# Reading a two-helix minibinder against a hemerythrin-like protein

The target is a hemerythrin-like metal-binding protein from Burkholderiales, a largely helical protein. Every structure and binding effect described here was computed, not measured, and any of them may be wrong.

Target sequence: MTQFSQEAGLSADAPYELVWSDAMVLGHAPIDAAHEEFVEVVTALGRCTEESMLACLEALDTHLVSHFETEREWMERTGFPPADCHLDEHQRVLDTVQQVYSRALAGTITLLAVKRLAEALVDWFPGHATYMDSALSTWINKKVYGGAPVVLRRHAVPSDWRADATA

The starting design is a 73-residue minibinder made of two helices joined by a short loop.

Starting design: SVEELRREAMAAWDALVRFLFEAAEEEEGESEESSERWSRALRRVARLYAEYAAEMAEEYYERGIRRLEEEEQ

This is the structural model for those sequences.
Amino acid sequence: MTQFSQEAGLSADAPYELVWSDAMVLGHAPIDAAHEEFVEVVTALGRCTEESMLACLEALDTHLVSHFETEREWMERTGFPPADCHLDEHQRVLDTVQQVYSRALAGTITLLAVKRLAEALVDWFPGHATYMDSALSTWINKKVYGGAPVVLRRHAVPSDWRADATA
Amino acid sequence: SVEELRREAMAAWDALVRFLFEAAEEEEGESEESSERWSRALRRVARLYAEYAAEMAEEYYERGIRRLEEEEQ
């Protein structure tokens, strides 16, 4: 049982959530900090109510804009070879989040749709982080510390990254 | 191929987004069919993005090594 999954996943309505753990650490502190915050804002979004959903969407939008810009800057500074593919994936996710947020501001979205956005992010993030952000972290370490690039071959492991129903 | 997996992953995301916005327009709440379609779309996105990302990371390693060799002459 992971340290954090016990508290997040024990209710009858156990949320569809990411659980932060040491398995998610990539070894580059700015990216790791952004990933920990991502888990926090997506978890809050998954737990939102009609009353809190605008604030949660704003926090998510603000986080993603900052998170993806930080990674873009590192890609540019270090000449990361697959930057285009990485940035394209960021843009698709951000576009989706911003469309949902825009409709929430207009009063034309349901709580169900907002909760589904949170689930989509929970399912997307482990594969993205495990492979694409890990590759970026390794490349940054190479350019800063002189190491060779390392290709990460791990598959996303949903049970390691998602809340467990531990009943 | 990497490019084929990329197309499949992106199509899966696009389908997921369509289902997300269908929920935004539903007046009768979530149906069992709608919930099942959503769950399948989620699992497809998770699987395809993991497969695509893994294959792209492997291809990137080969390209990264070649680029480093070119920089060293």

In its modelled pose, the first helix laid Trp13 against target Val93, Thr96, Ala120 and Trp124, and Phe21 against target Gln99, Val100 and Arg103. Binder Asp14 formed a salt bridge with target Arg92, and binder Arg6 another with target Asp88. On the second helix, Trp38 met target Arg116 and Glu119, Leu42 sat among target Tyr16, Glu119, Ala120 and Asp123, and Tyr60 reached target Phe80, Pro81, Pro82 and Trp139. Each round below altered three binder residues at once and was judged against the current lead, which at first was this design.

## Round 1: Glu30→Tyr / Ala50→Trp / Tyr61→Ile

This trio was predicted to be harmless, and the current lead stayed as it was. In the loop, Tyr30 kept Glu30's contact with target Leu112. On the second helix, Trp50 gained contacts with target Pro126, Gly127, Thr130 and Tyr131, while Ile61 reached target Phe80, Ala135 and Trp139. The binder also shifted in its pose, so the new contacts may simply have replaced others.

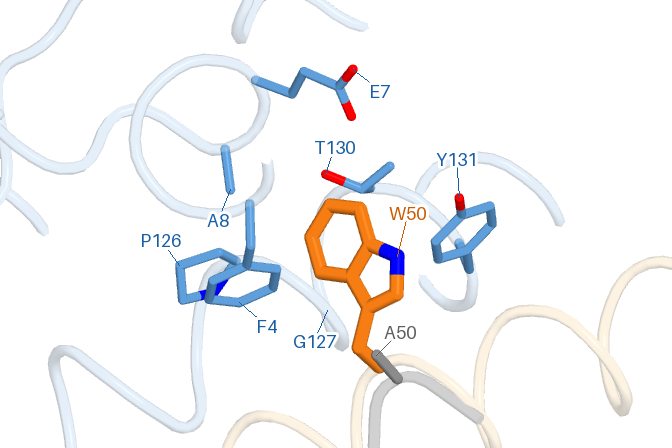
Close-up of Ala50→Trp, with the old side chain in gray, the new one in orange and target residues, including Pro126, Gly127, Thr130 and Tyr131, in blue. Throughout, dashed lines are the polar contacts of just the one model drawn; the text goes by what most predictions agree on, which may be fewer bonds.

## Round 2: Ala46→His / Tyr52→Arg / Glu58→His

Computed binding was essentially unchanged, and none of these mutations was carried forward. All three lie on the second helix. His46 touched target Asp123 only lightly, where Ala46 had packed against it. Arg52 formed a salt bridge with target Glu89, a sensible pairing of opposite charges, but Tyr60 lost its contact with target Phe80. Position 58 had no lasting target contact before or after.

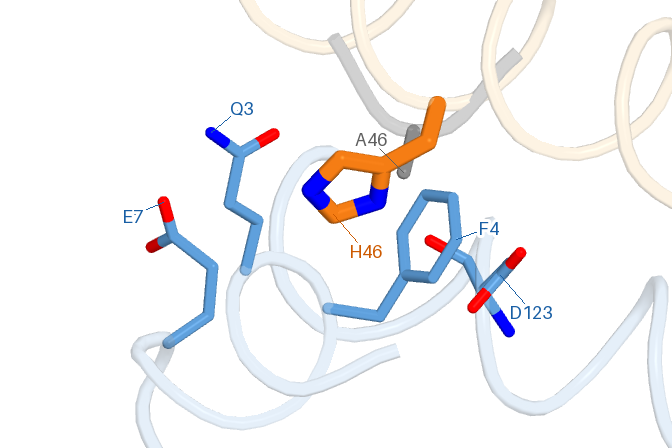
Close-up of Ala46→His, with target Gln3, Phe4, Glu7 and Asp123.

## Round 3: Leu16→Ile / Glu25→Ile / Tyr49→His

The calculation was neutral on this set, so the lead did not change. Ile16 loosened the first helix's contact with target Ala120, and position 25 stayed at the edge of target Arg103. His49 still packed against target Glu89 and Trp124 and added hydrogen bonds to both. Histidine is both aromatic and polar, which probably let it stand in for tyrosine here.

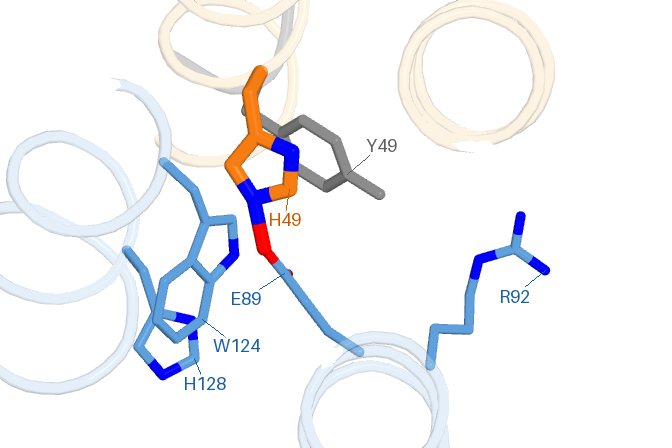
Close-up of Tyr49→His, with target Glu89, Arg92, Trp124 and His128.

## Round 4: Trp13→Gln / Phe21→Val / Ala54→Arg

Together these mutations were predicted to be strongly harmful, and the current lead was kept. Gln13 gave up Trp13's contacts with target Val93, Thr96, Ala120 and Trp124, keeping only a hydrogen bond to target Arg92. Val21 barely reached target Gln99 and Arg103, whereas Arg54 still packed against target Tyr131. The likeliest reason is the loss of aromatic surface on the first helix, though the round cannot divide the blame between positions 13 and 21.

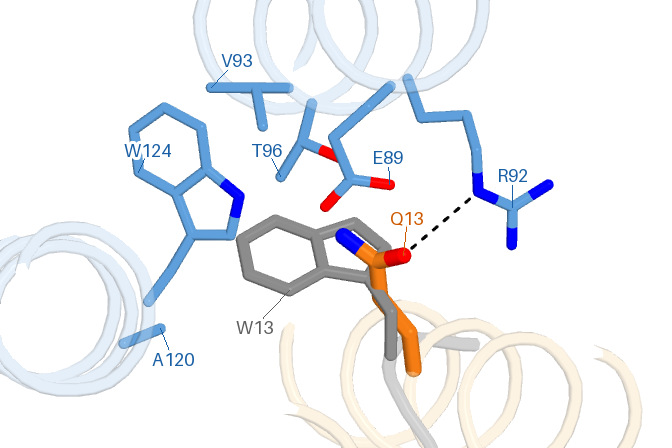
Close-up of Trp13→Gln, with target Glu89, Arg92, Val93, Thr96, Ala120 and Trp124.

## Round 5: Leu16→Ala / Ala54→Asn / Arg63→Asn

The prediction showed no real change, and the lead stood. Ala16 lost contact with target Ala120, but neighboring Leu20 gained target Ala113. On the second helix, Asn54 kept target Tyr131 and added target Arg154, while Asn63 dropped a faint contact with target Pro81. These small gains and losses may have offset one another.

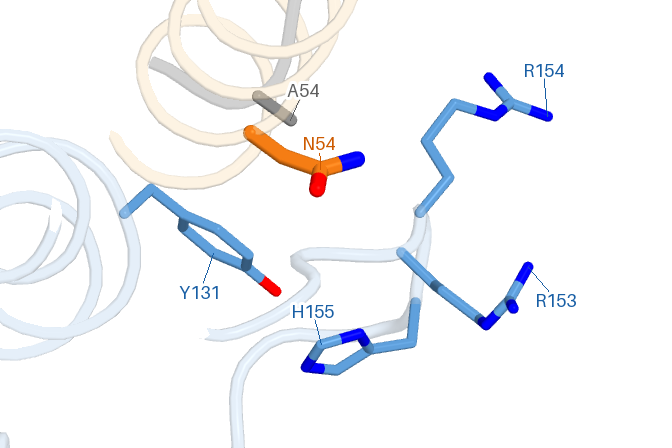
Close-up of Ala54→Asn, with target Tyr131, Arg153, Arg154 and His155.

## Round 6: Phe21→Gln / Ala23→Trp / Tyr61→Val

This combination was disfavored by the calculation, and nothing was adopted. Gln21 exchanged Phe21's packing on target Gln99, Val100 and Arg103 for a hydrogen bond to Gln99. Trp23 still packed on target Arg116, and Val61 picked up target Phe80, Pro82 and Ala135. The pose shifted as well. Swapping an aromatic ring for a polar side chain at position 21 may have cost more than the new contacts returned, but the other two mutations cannot be cleared.

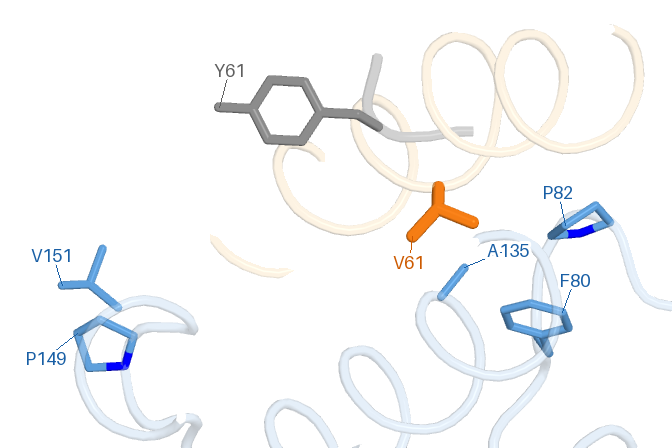
Close-up of Tyr61→Val, with target Phe80, Pro82, Ala135, Pro149 and Val151.

## Round 7: Asp14→Val / Leu42→Phe / Ala54→Val

Computed binding went down sharply, and the lead was retained. The altered design had no reliable modelled pose, so its new contacts cannot be read. What was at stake is clearer: Asp14's salt bridge with target Arg92, Leu42's packing among target Tyr16, Glu119, Ala120 and Asp123, and Ala54's contact with target Tyr131. Valine carries no charge, so the salt bridge could not have survived, which may be part of the explanation.

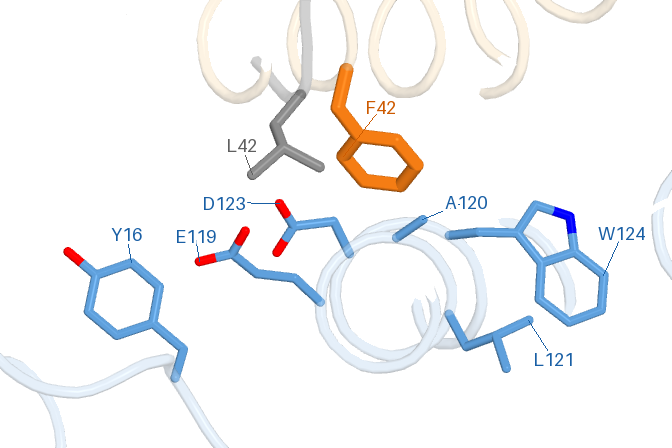
Close-up of Leu42→Phe, with target Tyr16, Glu119, Ala120, Leu121, Asp123 and Trp124.

## Round 8: Asp14→Glu / Phe21→Tyr / Leu42→Phe

Here too the set was computed to be highly unfavorable, and the lead held. Again no dependable pose emerged. Glu14 kept the negative charge and Tyr21 kept an aromatic ring, so neither loss of charge nor loss of aromaticity accounts for this result. The bulkier Phe42 could have crowded its pocket, but no round tested it alone.

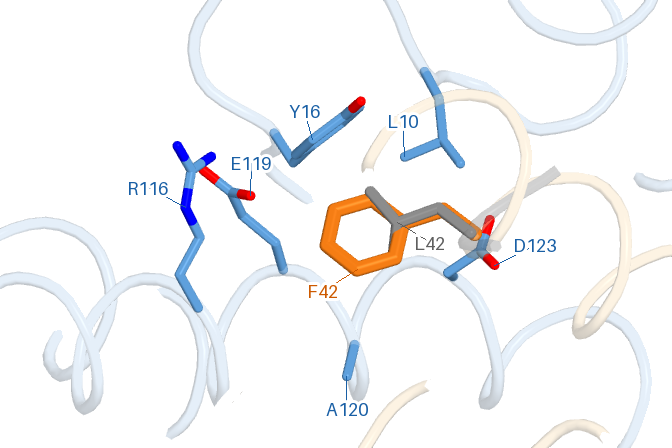
Close-up of Leu42→Phe, with target Leu10, Tyr16, Arg116, Glu119, Ala120 and Asp123.

## Round 9: Trp13→Tyr / Val17→Asn / Phe21→Met

The three mutations were predicted to impair binding, and the lead did not move. Tyr13 held no steady target contact, Asn17 replaced packing on target Thr96 with a hydrogen bond to it, and Met21 kept only target Arg103 of Phe21's three partners. Tyrosine is smaller than tryptophan, which may be why it failed to fill the same space.

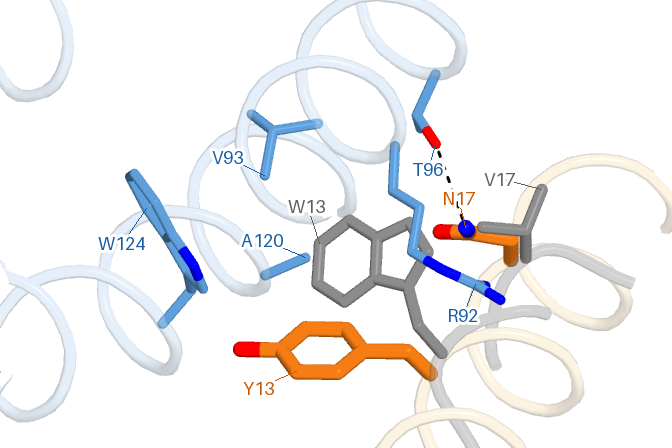
Close-up of Trp13→Tyr and Val17→Asn, with target Arg92, Val93, Thr96, Ala120 and Trp124.

## Round 10: Ser35→Leu / Glu58→Asp / Tyr60→Trp

By the calculation this trio was a wash, and it was not carried forward. Trp60 kept target Pro81 and Pro82 but lost target Phe80 and Trp139. Leu35 still only grazed target Arg116, and Asp58 made no steady contact. Elsewhere, Ile65 gained target Lys142. Another large aromatic at position 60 probably preserved enough of the packing.

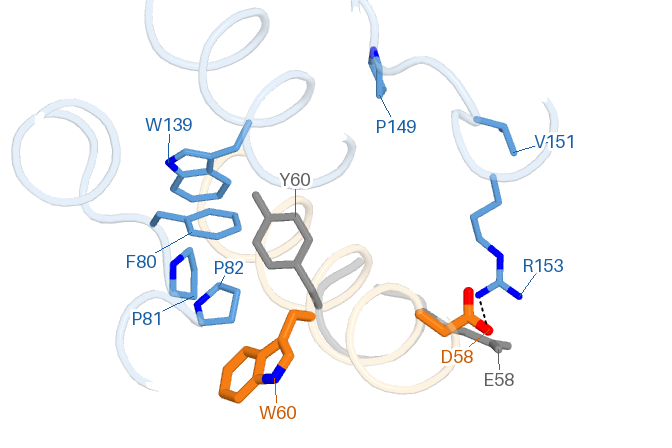
Close-up of Tyr60→Trp and Glu58→Asp, with target Phe80, Pro81, Pro82, Trp139, Pro149, Val151 and Arg153.

## Round 11: Arg6→Lys / Met10→Glu / Glu69→Asp

This set was predicted to be helpful, and all three mutations entered the current lead. Lys6 kept the salt bridge with target Asp88 and added contact with Cys85. Glu10 stayed against target Arg92, though near the like-charged Asp88, and Asp69 formed a salt bridge with target Lys142. Better pairing of opposite charges is a reasonable explanation, but the separate contributions are unknown.

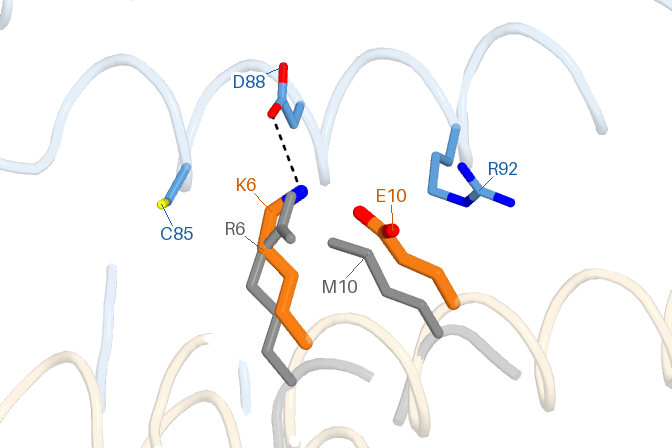
Close-up of Met10→Glu and Arg6→Lys, with target Cys85, Asp88 and Arg92.

## Round 12: Ser34→Ala / Ala54→Ser / Ile65→Val

Measured against the new lead, these mutations were predicted to make no real difference, and they were left out. Ala34 touched target Arg116 as lightly as Ser34 had, Ser54 stayed on target Tyr131, and Val65 stayed on target Lys142. Glu30 lost target Leu112. Each replacement was close in size to the original, which fits the flat result.

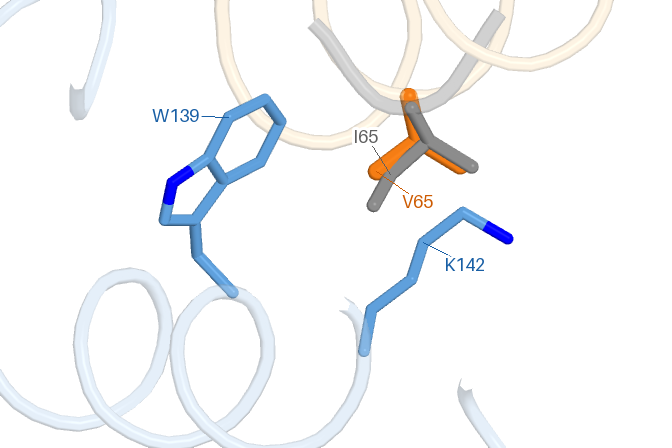
Close-up of Ile65→Val, with target Trp139 and Lys142.

## Round 13: Phe21→Leu / Trp38→Ala / Tyr52→Ile

Binding was predicted to suffer badly, and the lead was unchanged. Leu21 kept target Arg103, partly through a backbone hydrogen bond, but lost target Gln99, Val100 and Ile109. Ala38 only brushed target Arg116 and lost Trp38's hydrogen bond to target Glu119. Ile52 made no steady contact. Two aromatic side chains had been cut back together, a plausible cause that leaves their shares unresolved.

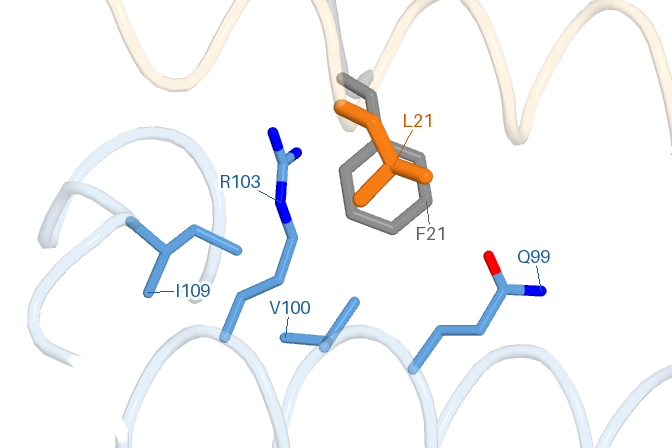
Close-up of Phe21→Leu, with target Gln99, Val100, Arg103 and Ile109.

## Round 14: Ala57→Tyr / Tyr60→Phe / Glu71→Tyr

The net predicted effect was negligible, and the lead remained in place. Tyr57 moved from target Tyr131 to Ala135, Phe60 lost its contacts with target Pro81 and Pro82, and Tyr71 found no partner. Lys6, Tyr49 and Leu68 each lost a contact too. The contacts alone would suggest a weaker design, and they do not explain why the prediction held steady.

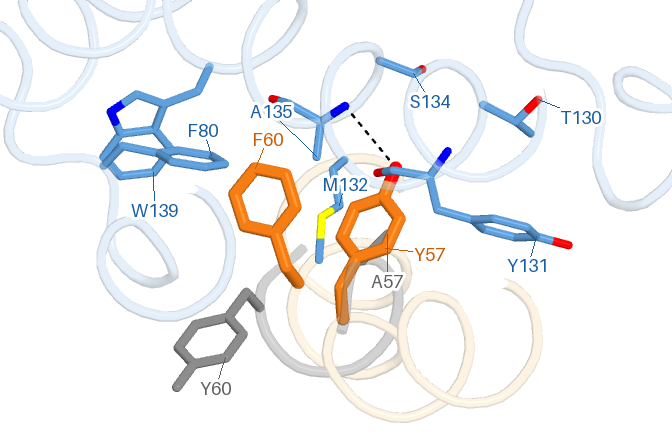
Close-up of Ala57→Tyr and Tyr60→Phe, with target Phe80, Thr130, Tyr131, Met132, Ser134, Ala135 and Trp139.

## Round 15: Tyr49→Met / Ala54→Arg / Tyr60→Ala

The calculation favored this combination, and all three mutations joined the lead. Met49 preserved the packing on target Glu89 and Trp124, and Arg54 the packing on target Tyr131. Ala60, though much smaller, touched target Phe80 and Pro82. Lys6 lost target Cys85, while Glu10 no longer sat close to like-charged Asp88. That eased repulsion may have helped, but the contacts do not single out one mutation.

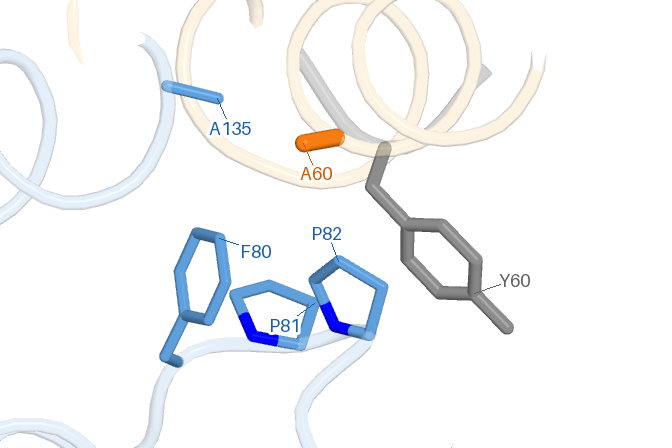
Close-up of Tyr60→Ala, with target Phe80, Pro81, Pro82 and Ala135.

## Round 16: Phe21→Ala / Ser35→Trp / Glu58→Tyr

This set was computed to be severely unfavorable, and the lead stayed put. No trustworthy pose was obtained. In the lead, Phe21 packed on target Gln99, Val100, Arg103 and Ile109, and Glu58 formed a salt bridge with target Arg154. Alanine is too small to replace the phenylalanine ring, and tyrosine lacks glutamate's charge, so either loss could have contributed, as could the bulky Trp35.

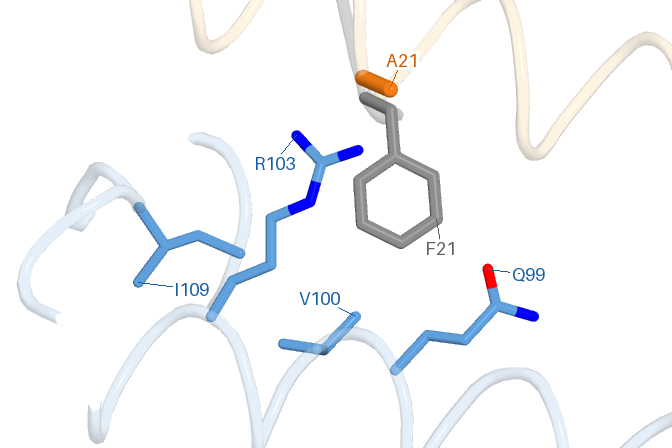
Close-up of Phe21→Ala, laid onto the earlier design's pose, with target Gln99, Val100, Arg103 and Ile109.

## Round 17: Ala23→Met / Glu30→Asp / Trp38→Arg

A large drop in binding was predicted, and none of the three was accepted. Met23 lost target Ala113 and the backbone hydrogen bond to Thr110. Asp30 lost both the salt bridge with target Arg116 and the packing on Leu112. Arg38 gave up the hydrogen bond to target Glu119 and placed a positive charge beside Arg116, where repulsion is a likely penalty, though not necessarily the only one.

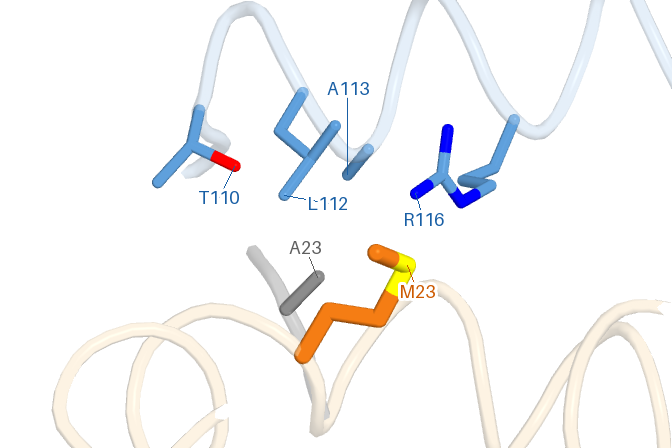
Close-up of Ala23→Met, with target Thr110, Leu112, Ala113 and Arg116.

## The best design overall

The lead from round 15 finished on top. It differs from the starting design by Arg6→Lys, Met10→Glu, Tyr49→Met, Ala54→Arg, Tyr60→Ala and Glu69→Asp, and is predicted to bind better than the start.

Final design: SVEELKREAEAAWDALVRFLFEAAEEEEGESEESSERWSRALRRVARLMAEYAREMAEEAYERGIRRLDEEEQ

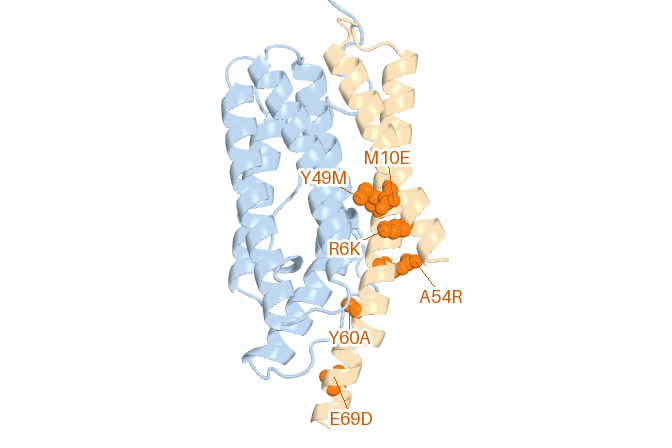
The whole final complex, with the target in pale blue, the binder in pale orange and the side chains that differ from the start as orange spheres.

## What this target wants from a binder

The predictions favor a first helix anchored by large aromatics. Trp13 covers target Val93, Thr96, Ala120 and Trp124, and Phe21 covers Gln99, Val100, Arg103 and Ile109. Every set that replaced either one was disfavored, including those with Tyr13 or Tyr21, although neither position was tested alone. Trp38, beside target Arg116 and Glu119, follows the same pattern: avoid shrinking it to alanine or giving it a positive charge.

Leu42 and Asp14 are best left alone. Both sets containing Phe42 fared very badly, but both also changed Asp14, so the two cannot be separated. Small Ala23 also looks prudent, since the sets with tryptophan or methionine there were disfavored.

Charge should complement the target: acidic residues at binder positions 10 and 14 face Arg92, Glu30 faces Arg116, Glu58 faces Arg154 and Asp69 faces Lys142. The support is uneven, because replacing Glu30 with tyrosine or Glu58 with histidine or aspartate looked harmless before those two salt bridges had appeared in the lead.

Other positions are more forgiving. Position 16 accepted isoleucine or alanine, position 49 histidine or methionine, and position 60 tryptophan, phenylalanine or alanine. Arg54 appeared in both a favored and a strongly disfavored set, a reminder that a mutation's company matters. The safest course the predictions suggest is to hold the aromatic anchors and tune charge around them.